Scientist: The target is UPF0102 protein LBMAG16_07290, from Actinomycetota: MARARWAEDLVAKFYEQSGYEIVARNWHCREGELDIVATFSSDAALTIVVIEVKARATTNFGSPFEAVTLAKQKKLRIATRKFLVVNPEVHGEIRFDVVAVLGTQLEVLENAF

The starting antibody Fv is: VH: QVQLVQSGAEVKKPGSSVKVSCKASGGSLSTAVFSWVRQAPGQGLEWMGWILLAFGTTNYAQKFQGRVIITADESSNTAYMELNSLKSEDTAVYYCAKNAPIREKEGNRIIRPALGIWGQGTMVTVSS VL: DIVLTQTPLSLPVSLGDQASISCRSSQSLVQSNGNTNLHWYLQKPGQSPKLLIYKVSNRFSGVPDRFSGSGSGTDFTLKISRVEAEDLGVYFCSQIDDNDDITFGAGTKLELK

Modelled complex:
């Protein structure tokens, strides 16, 4: 929906302005898709951050971050591996973040899984 | 740490306009929501509106619709509030404020629940 | 629109007293995601407001543990276990809705007898 696209743009800008380089958005393979892939260089080491974007919480009974199921996590890990195979210049430690967008505010769960 | 520094006090005549600036330093602001809040002498806090700097999106409190214009200059990390058609009841201290990032006790979750960063305030006096 | 009603409007105290301030909302503040964005601010004389308690019961950084917040739904309370001179000023409750629109209570002035 329109709010999901807007939320993804906001998150991408947030990471760019936090010193990350956005290297892919809405990347697909047969096994899954990656919302945002970013990199961060520190101490001459590169960190690859795969960012799952959640636009608004979807339930009254749970945390925004409870929506990433084990099945989804597995798909994200497979898709990330395939992304790195086809982008060999992108290498380093992998971190998965989940970012919930609540109105105009961001809640970031770094290294969520 | 982000700091918000506002422009200096102003004395205005009824019917004129005022434009107050709020410059942020010490961090990135383009994903930040800036709120403007005013306080008349001896009175409480009154929210006027917000702006999302990255997109220039604004939302105004109904009371100020049509009189307030909130803008921003991303390149200078500065937000502005302009209030038109000033009346004596617009005499107030005008604050800018933004949500503060809070790292929760687990260490990996960052939330921005409330206005934790405030400017020093700008006194605007409307008198003839 | 949401209305926050604070009582009392003035609370005379002696140093060392326990103080209790009420904030009542015209409608439930429990959002669809289960969050309650009810916050407390202290404004000392001649100063900008400062965040004290966020999301009902969480102390902001640097806030002493003599401050505590509680409540749910429509009824919220801020307590000070032992009032100190630095605690004097005006306390505001506030709520932030799903569009980031903000409402403040009228304030409670904590002052010496």
């Amino acid at each position: 929906m329109a709010r999901a696209r807007w939320a993804e743009d906001l998150v991408a800008k947030f990471y760019e302005q936090s010193g990350y380089e956005i290297v892919a958005r809405n990347w697909h393979c047969r096994e899954g898709e990656l919302d945002i892939v970013a990199t961060f260089s520190s101490d001459a080491a590169l960190t690859i951050v795969v960012i799952e974007v959640k636009a608004r919480a979807t339930t009254n009974f749970g945390s925004p971050f409870e929506a990433v199921t084990l099945a989804k996590q597995k798909k994200l890990r497979i898709a990330t591996r395939k992304f790195l195979v086809v982008n060999p210049e992108v290498h380093g430690e992998i971190r998965f973040d989940v970012v919930a967008v609540l109105g105009t505010q961001l809640e970031v769960l770094e290294n969520a899984f | 740490q982000v700091q918000l520094v506002q422009s200096g006090a102003e004395v205005k005549k009824p019917g004129s306009s005022v434009k107050v600036s709020c410059k942020a330093s010490g961090g990135s602001l383009s994903t930040a929501v800036f709120s403007w809040v005013r306080q008349a002498p001896g009175q409480g806090l009154e929210w006027m509106g917000w702006i999302l700097l990255a997109f220039g999106t604004t939302n105004y409190a109904q009371k100020f619709q049509g009189r307030v214009i909130i803008t921003a200059d991303e390149s200078s990390n500065t937000a502005y509030m302009e209030l038109n058609s000033l009346k004596s009841e617009d005499t107030a201290v005008y604050y800018c404020a933004k949500n503060a990032p809070i790292r929760e006790k687990e260490g990996n979750r960052i939330i921005r629940p409330a206005l934790g960063i405030w400017g020093q305030g700008t006194m605007v006096t409307v008198s003839s | 629109d949401i209305v926050l009603t604070q009582t009392p409007l003035s609370l005379p105290v002696s140093l060392g007293d326990q103080a209790s301030i009420s904030c009542r909302s015209s409608q439930s503040l429990v959002q669809s995601n289960g969050n309650t964005n009810l916050h407390w601010y202290l404004q000392k004389p001649g100063q900008s407001p400062k965040l004290l308690i966020y999301k009902v019961s969480n102390r902001f950084s640097g806030v002493p543990d003599r401050f505590s917040g509680s409540g749910s739904g429509t009824d919220f309370t801020l307590k000070i276990s032992r009032v100190e001179a630095e605690d004097l000023g005006v306390y505001f409750c506030s709520q932030i809705d799903d569009n980031d629109d903000i409402t403040f209570g009228a304030g409670t002035k904590l002052e010496l007898k």

Where do they meet?

Colleague: On a target helix spanning W6 to Q17, a strand-and-loop stretch from L102 to E110, and a loop around P64 and F65. Numbering is sequential along each chain; antibody residues are marked heavy or light, and the rest are the target's. All structures and binding effects here are computed, not measured.

Scientist: Heavy F55 rests against W6, D9, L10 and K13; light D100 hydrogen-bonds to T104. What do heavy F55→W and light D100→Y do to the interaction?

Colleague: They loosen it, by prediction, and no reliable pose emerges. The larger rings may fit poorly, though either swap could be responsible.

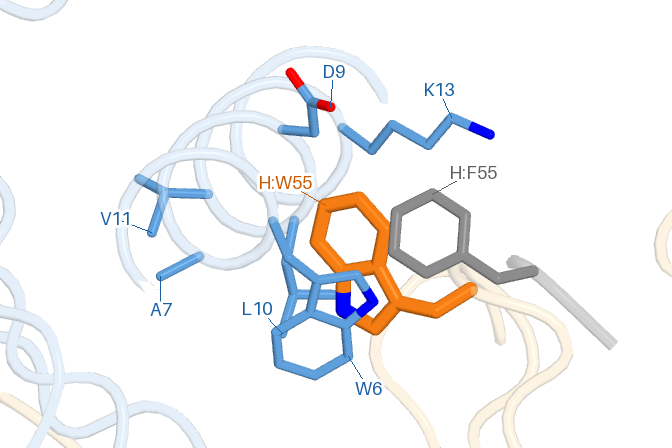
Heavy F55→W is overlaid on the earlier pose, old side chain gray and new orange, with target W6, D9, L10 and K13 blue. Dashes in these pictures mark polar contacts in a single prediction; the text counts only contacts that most of the models share.

Scientist: Heavy A114 has no steady contact. Tighter or looser after heavy A114→Q?

Colleague: Looser, in the model. Its placement is uncertain, but a polar amide may not suit this spot.

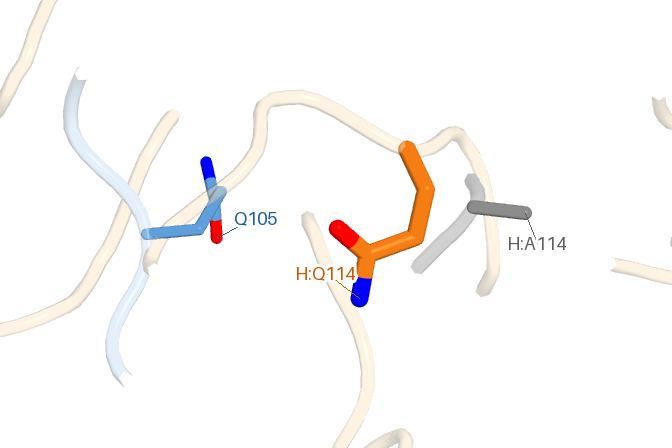
Heavy A114→Q is overlaid on the earlier pose near Q105.

Scientist: Heavy N108 touches L109 and hydrogen-bonds to E110's backbone; heavy I111 touches E107. Do heavy N108→G and heavy I111→R reduce the hold?

Colleague: Yes, the predicted hold is reduced, with no dependable pose. Glycine removes a hydrogen-bonding side chain and may make the loop too flexible.

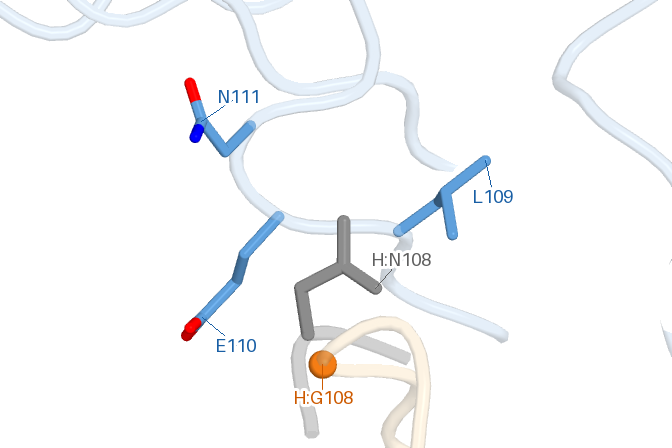
Heavy N108→G appears beside L109 and E110.

Scientist: Light S32 and light N33 both graze T59 and N60. Is binding worse or better with light S32→G and light N33→E?

Colleague: Worse, the prediction says. The pose is unresolved, and those faint contacts don't explain it.

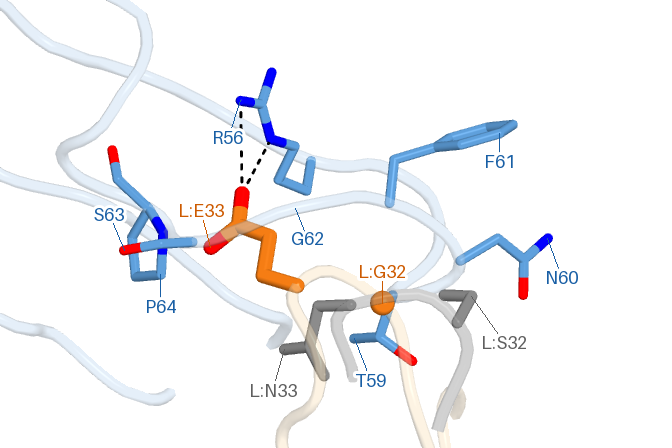
Light S32→G and light N33→E appear near T59, N60 and G62.

Scientist: Heavy L29 lacks steady contact; heavy N99 lies against Q105. Should heavy L29→I and heavy N99→D go into affinity maturation?

Colleague: Yes; they greatly boost predicted binding, and this variant becomes the working design. Heavy I29 grazes Q17, while heavy D99 has no steady contact. Heavy T31 gains a hydrogen bond to Q17, heavy I110 packs against V108 and heavy R112 against L106, though light D98 loses its salt bridge to R56. The benefit may be indirect, and neither swap can be credited alone.

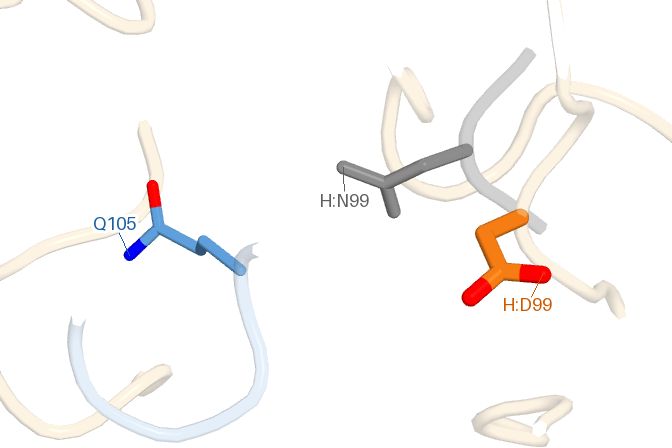
Heavy N99→D appears near Q105.

Scientist: Heavy R109 touches F65 and forms a salt bridge with E107; light D98 brushes L102. How would you characterise heavy R109→N with light D98→P?

Colleague: Severely impaired binding is predicted, with no trustworthy pose. Losing the charge pair may matter, as may proline's backbone constraint.

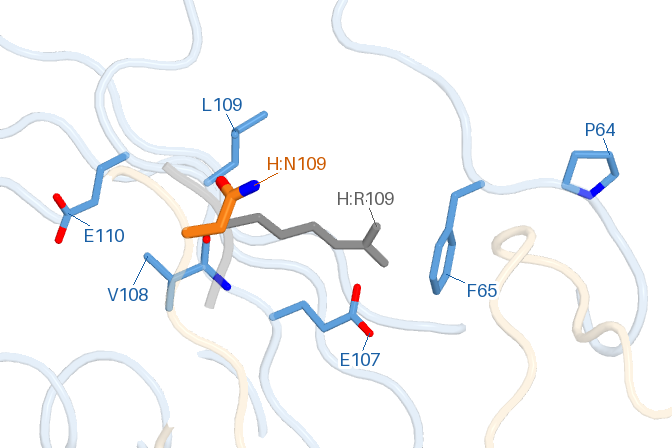
Heavy R109→N appears with F65 and E107.

Scientist: Heavy T31 nestles against L10, K13 and F14 and hydrogen-bonds to Q17; heavy V33 touches T104. What do heavy T31→N and heavy V33→N do?

Colleague: They loosen the modelled interaction greatly, leaving its geometry uncertain. Both remove branched, methyl-bearing side chains that probably help packing.

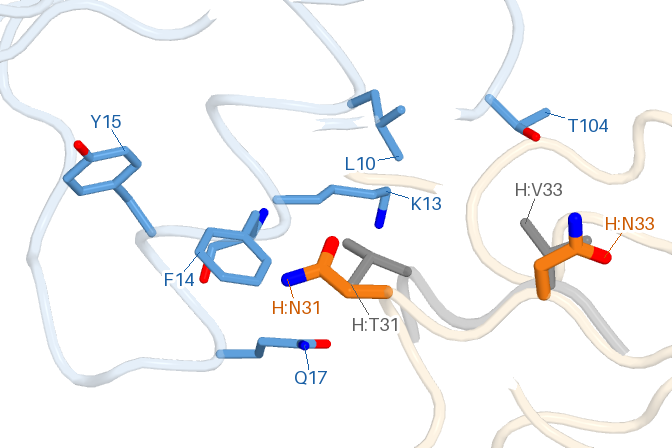
Heavy T31→N and heavy V33→N are overlaid on the earlier pose near L10, F14, Q17 and T104.

Scientist: Heavy S28 touches Q17, and heavy R109 meets F65 and E107. Tighter or looser after heavy S28→L and heavy R109→M?

Colleague: Much looser, as computed. Heavy L28 only grazes Q17. Heavy M109 lacks the salt bridge, instead meeting F14 and pairing backbones with V108. Neighbours form new backbone bonds while heavy N108 loses E110, suggesting that the loop slips along the strand.

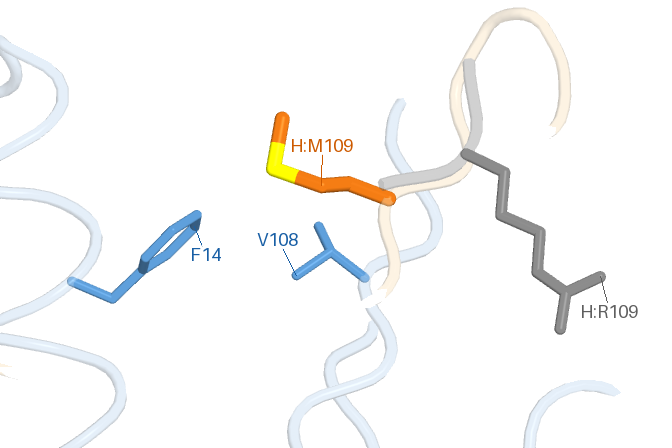
Heavy R109→M appears near F14 and V108, with the old binder overlaid on the new pose.

Scientist: Heavy N108 bonds to E110; light S32 skims the T59 loop and L102. Do heavy N108→K and light S32→P weaken the hold?

Colleague: Yes, the expected hold falls sharply, and no clear pose emerges. Lysine may fail to reproduce the short amide's bond, or proline may distort its loop.

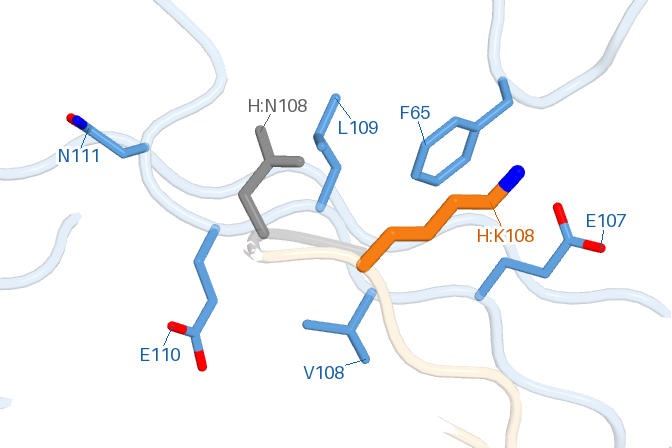
Heavy N108→K appears near V108, L109 and E110.

Scientist: Heavy I29 grazes Q17, and heavy A114 still lacks steady contact. Worse or better with heavy I29→L and heavy A114→F?

Colleague: Better, by prediction, so both enter the working design. The restored leucine still grazes Q17, while heavy F114 packs against T104 and Q105. Light D98 gains packing with L102; heavy V33 and light D100 lose theirs with T104. The ring plausibly supplies a nonpolar surface that glutamine cannot, though its effect isn't isolated.

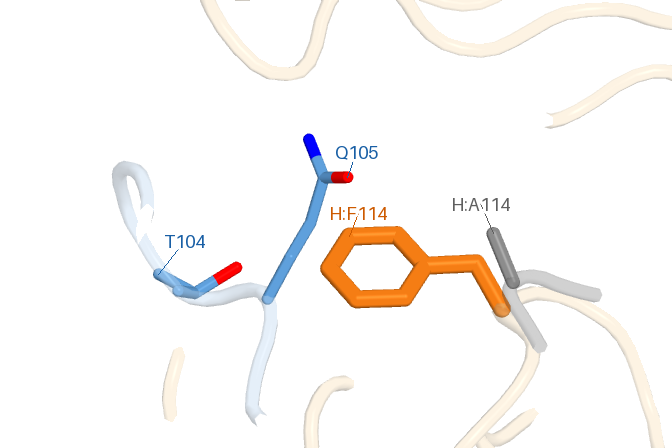
Heavy A114→F appears with T104 and Q105.

Scientist: Heavy N108 bonds to E110, and light N33 now rests against L102. Should heavy N108→T and light N33→L go forward?

Colleague: No; they badly undermine predicted binding, and the pose is unreliable. Every variant replacing heavy N108 fares worse, suggesting its amide matters, but each carries a second swap.

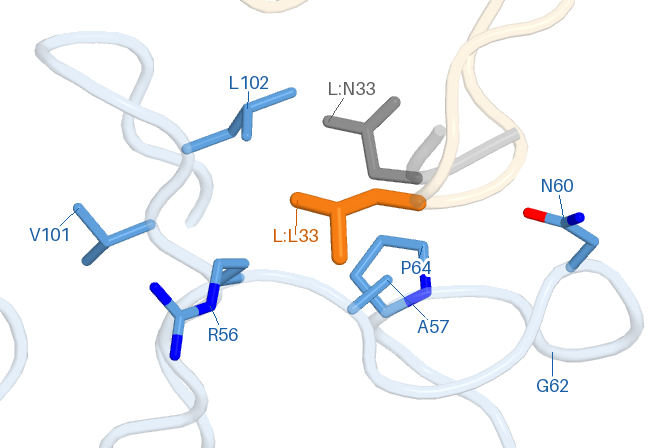
Light N33→L appears near G62, P64 and L102.

Scientist: Heavy T57 just brushes W6. What is the outcome of heavy T57→R?

Colleague: Improved binding is predicted, and the swap joins the working design. Arginine packs against W6, although light D98 loses its packing with L102. The longer side chain probably reaches the ring better, perhaps adding a cation–π attraction.

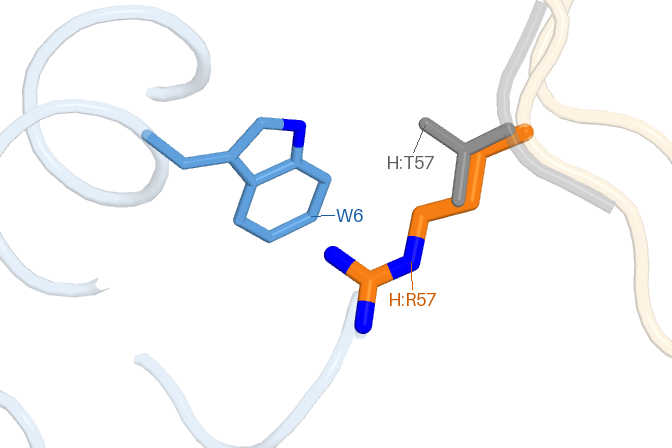
Heavy T57→R appears beside W6.

Scientist: Heavy T31 hydrogen-bonds to Q17, which heavy A32 grazes. What do heavy T31→V and heavy A32→S do?

Colleague: They loosen the computed interaction. Valine keeps L10, K13 and F14 but loses Q17; serine makes no steady contact. Valine resembles threonine in shape, so the missing hydroxyl is a likely cause.

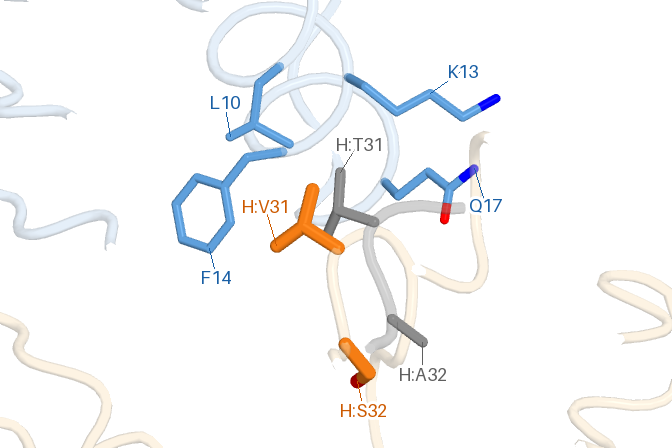
Heavy T31→V and heavy A32→S appear with L10, K13, F14 and Q17.

Scientist: Light N35 touches P64 and hydrogen-bonds to E107; light D98 skims L102. Tighter or looser after light N35→Y and light D98→N?

Colleague: Far looser, in the model. Tyrosine touches E107 without the hydrogen bond, and light N98 has no steady contact. Light Q31 and light D97 lose bonds to Q105, and light I96 its packing there, so the bulky ring may displace the light chain.

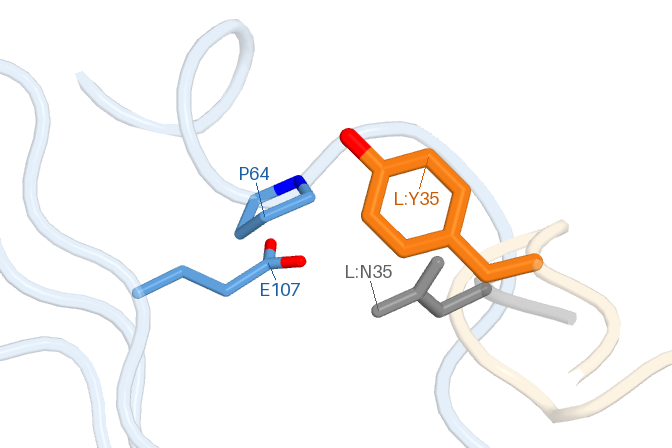
Light N35→Y appears with P64 and E107.

Scientist: Heavy T31 sits on the helix, bonded to Q17; heavy P101 lacks steady contact. Worse or better with heavy T31→V and heavy P101→F?

Colleague: Worse, as predicted. Phenylalanine reaches F14, but heavy A54 loses its packing with K13. Valine's backbone still bonds to Q17 while its side chain cannot, again pointing to the hydroxyl.

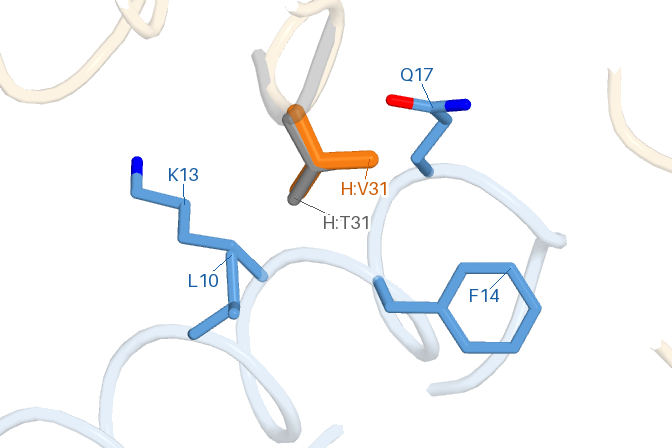
Heavy T31→V appears with L10, K13, F14 and Q17.

Scientist: Heavy A54 touches K13, and light I96 touches Q105. Should heavy A54→F and light I96→V go into maturation?

Colleague: No; expected binding drops steeply. Phenylalanine still meets K13, but the shorter valine loses Q105. Heavy S30 and heavy T31 lose backbone bonds to Q17, and heavy L52 loses L10, perhaps because the ring pushes the helix away.

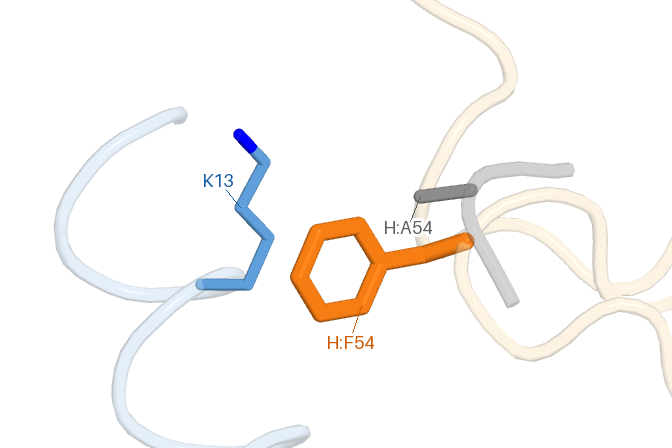
Heavy A54→F appears beside K13.

Scientist: Which design comes out best overall?

Colleague: The one carrying heavy T57→R, heavy N99→D and heavy A114→F, predicted to bind far better than the start, with a confidently modelled interface: VH: QVQLVQSGAEVKKPGSSVKVSCKASGGSLSTAVFSWVRQAPGQGLEWMGWILLAFGRTNYAQKFQGRVIITADESSNTAYMELNSLKSEDTAVYYCAKDAPIREKEGNRIIRPFLGIWGQGTMVTVSS VL: DIVLTQTPLSLPVSLGDQASISCRSSQSLVQSNGNTNLHWYLQKPGQSPKLLIYKVSNRFSGVPDRFSGSGSGTDFTLKISRVEAEDLGVYFCSQIDDNDDITFGAGTKLELK

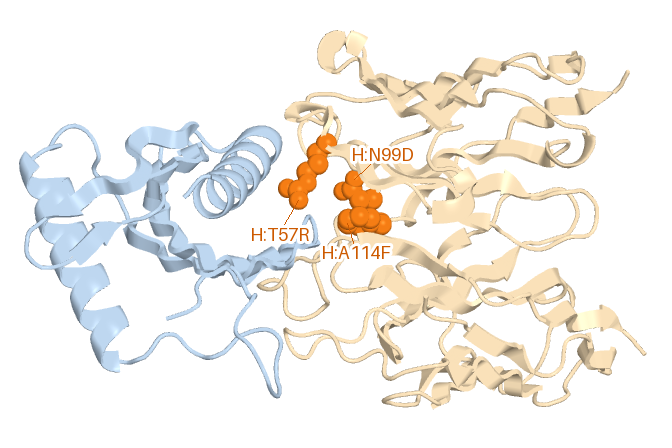
The whole complex shows the target pale blue and the binder pale orange, with side chains differing from the start as orange spheres.

Scientist: So what does this target want from a binder?

Colleague: Along the helix, the predictions favor a small hydroxyl-bearing side chain at heavy 31 for Q17, phenylalanine at heavy 55, and arginine at heavy 57 against W6. Along the strand, they favor asparagine at heavy 108 for E110, backbone pairing with V108, a positive charge at heavy 109 for E107, and an aromatic ring at heavy 114 against T104. Compact polar side chains at light 35 and light 100 bond to E107 and T104 respectively. Aspartate at heavy 99 stays, its role unexplained.

They disfavor glutamine at heavy 114. On the less certain evidence of paired swaps, they also disfavor removing those hydrogen-bonding or charged groups, or adding bulk at heavy 54 or light 35.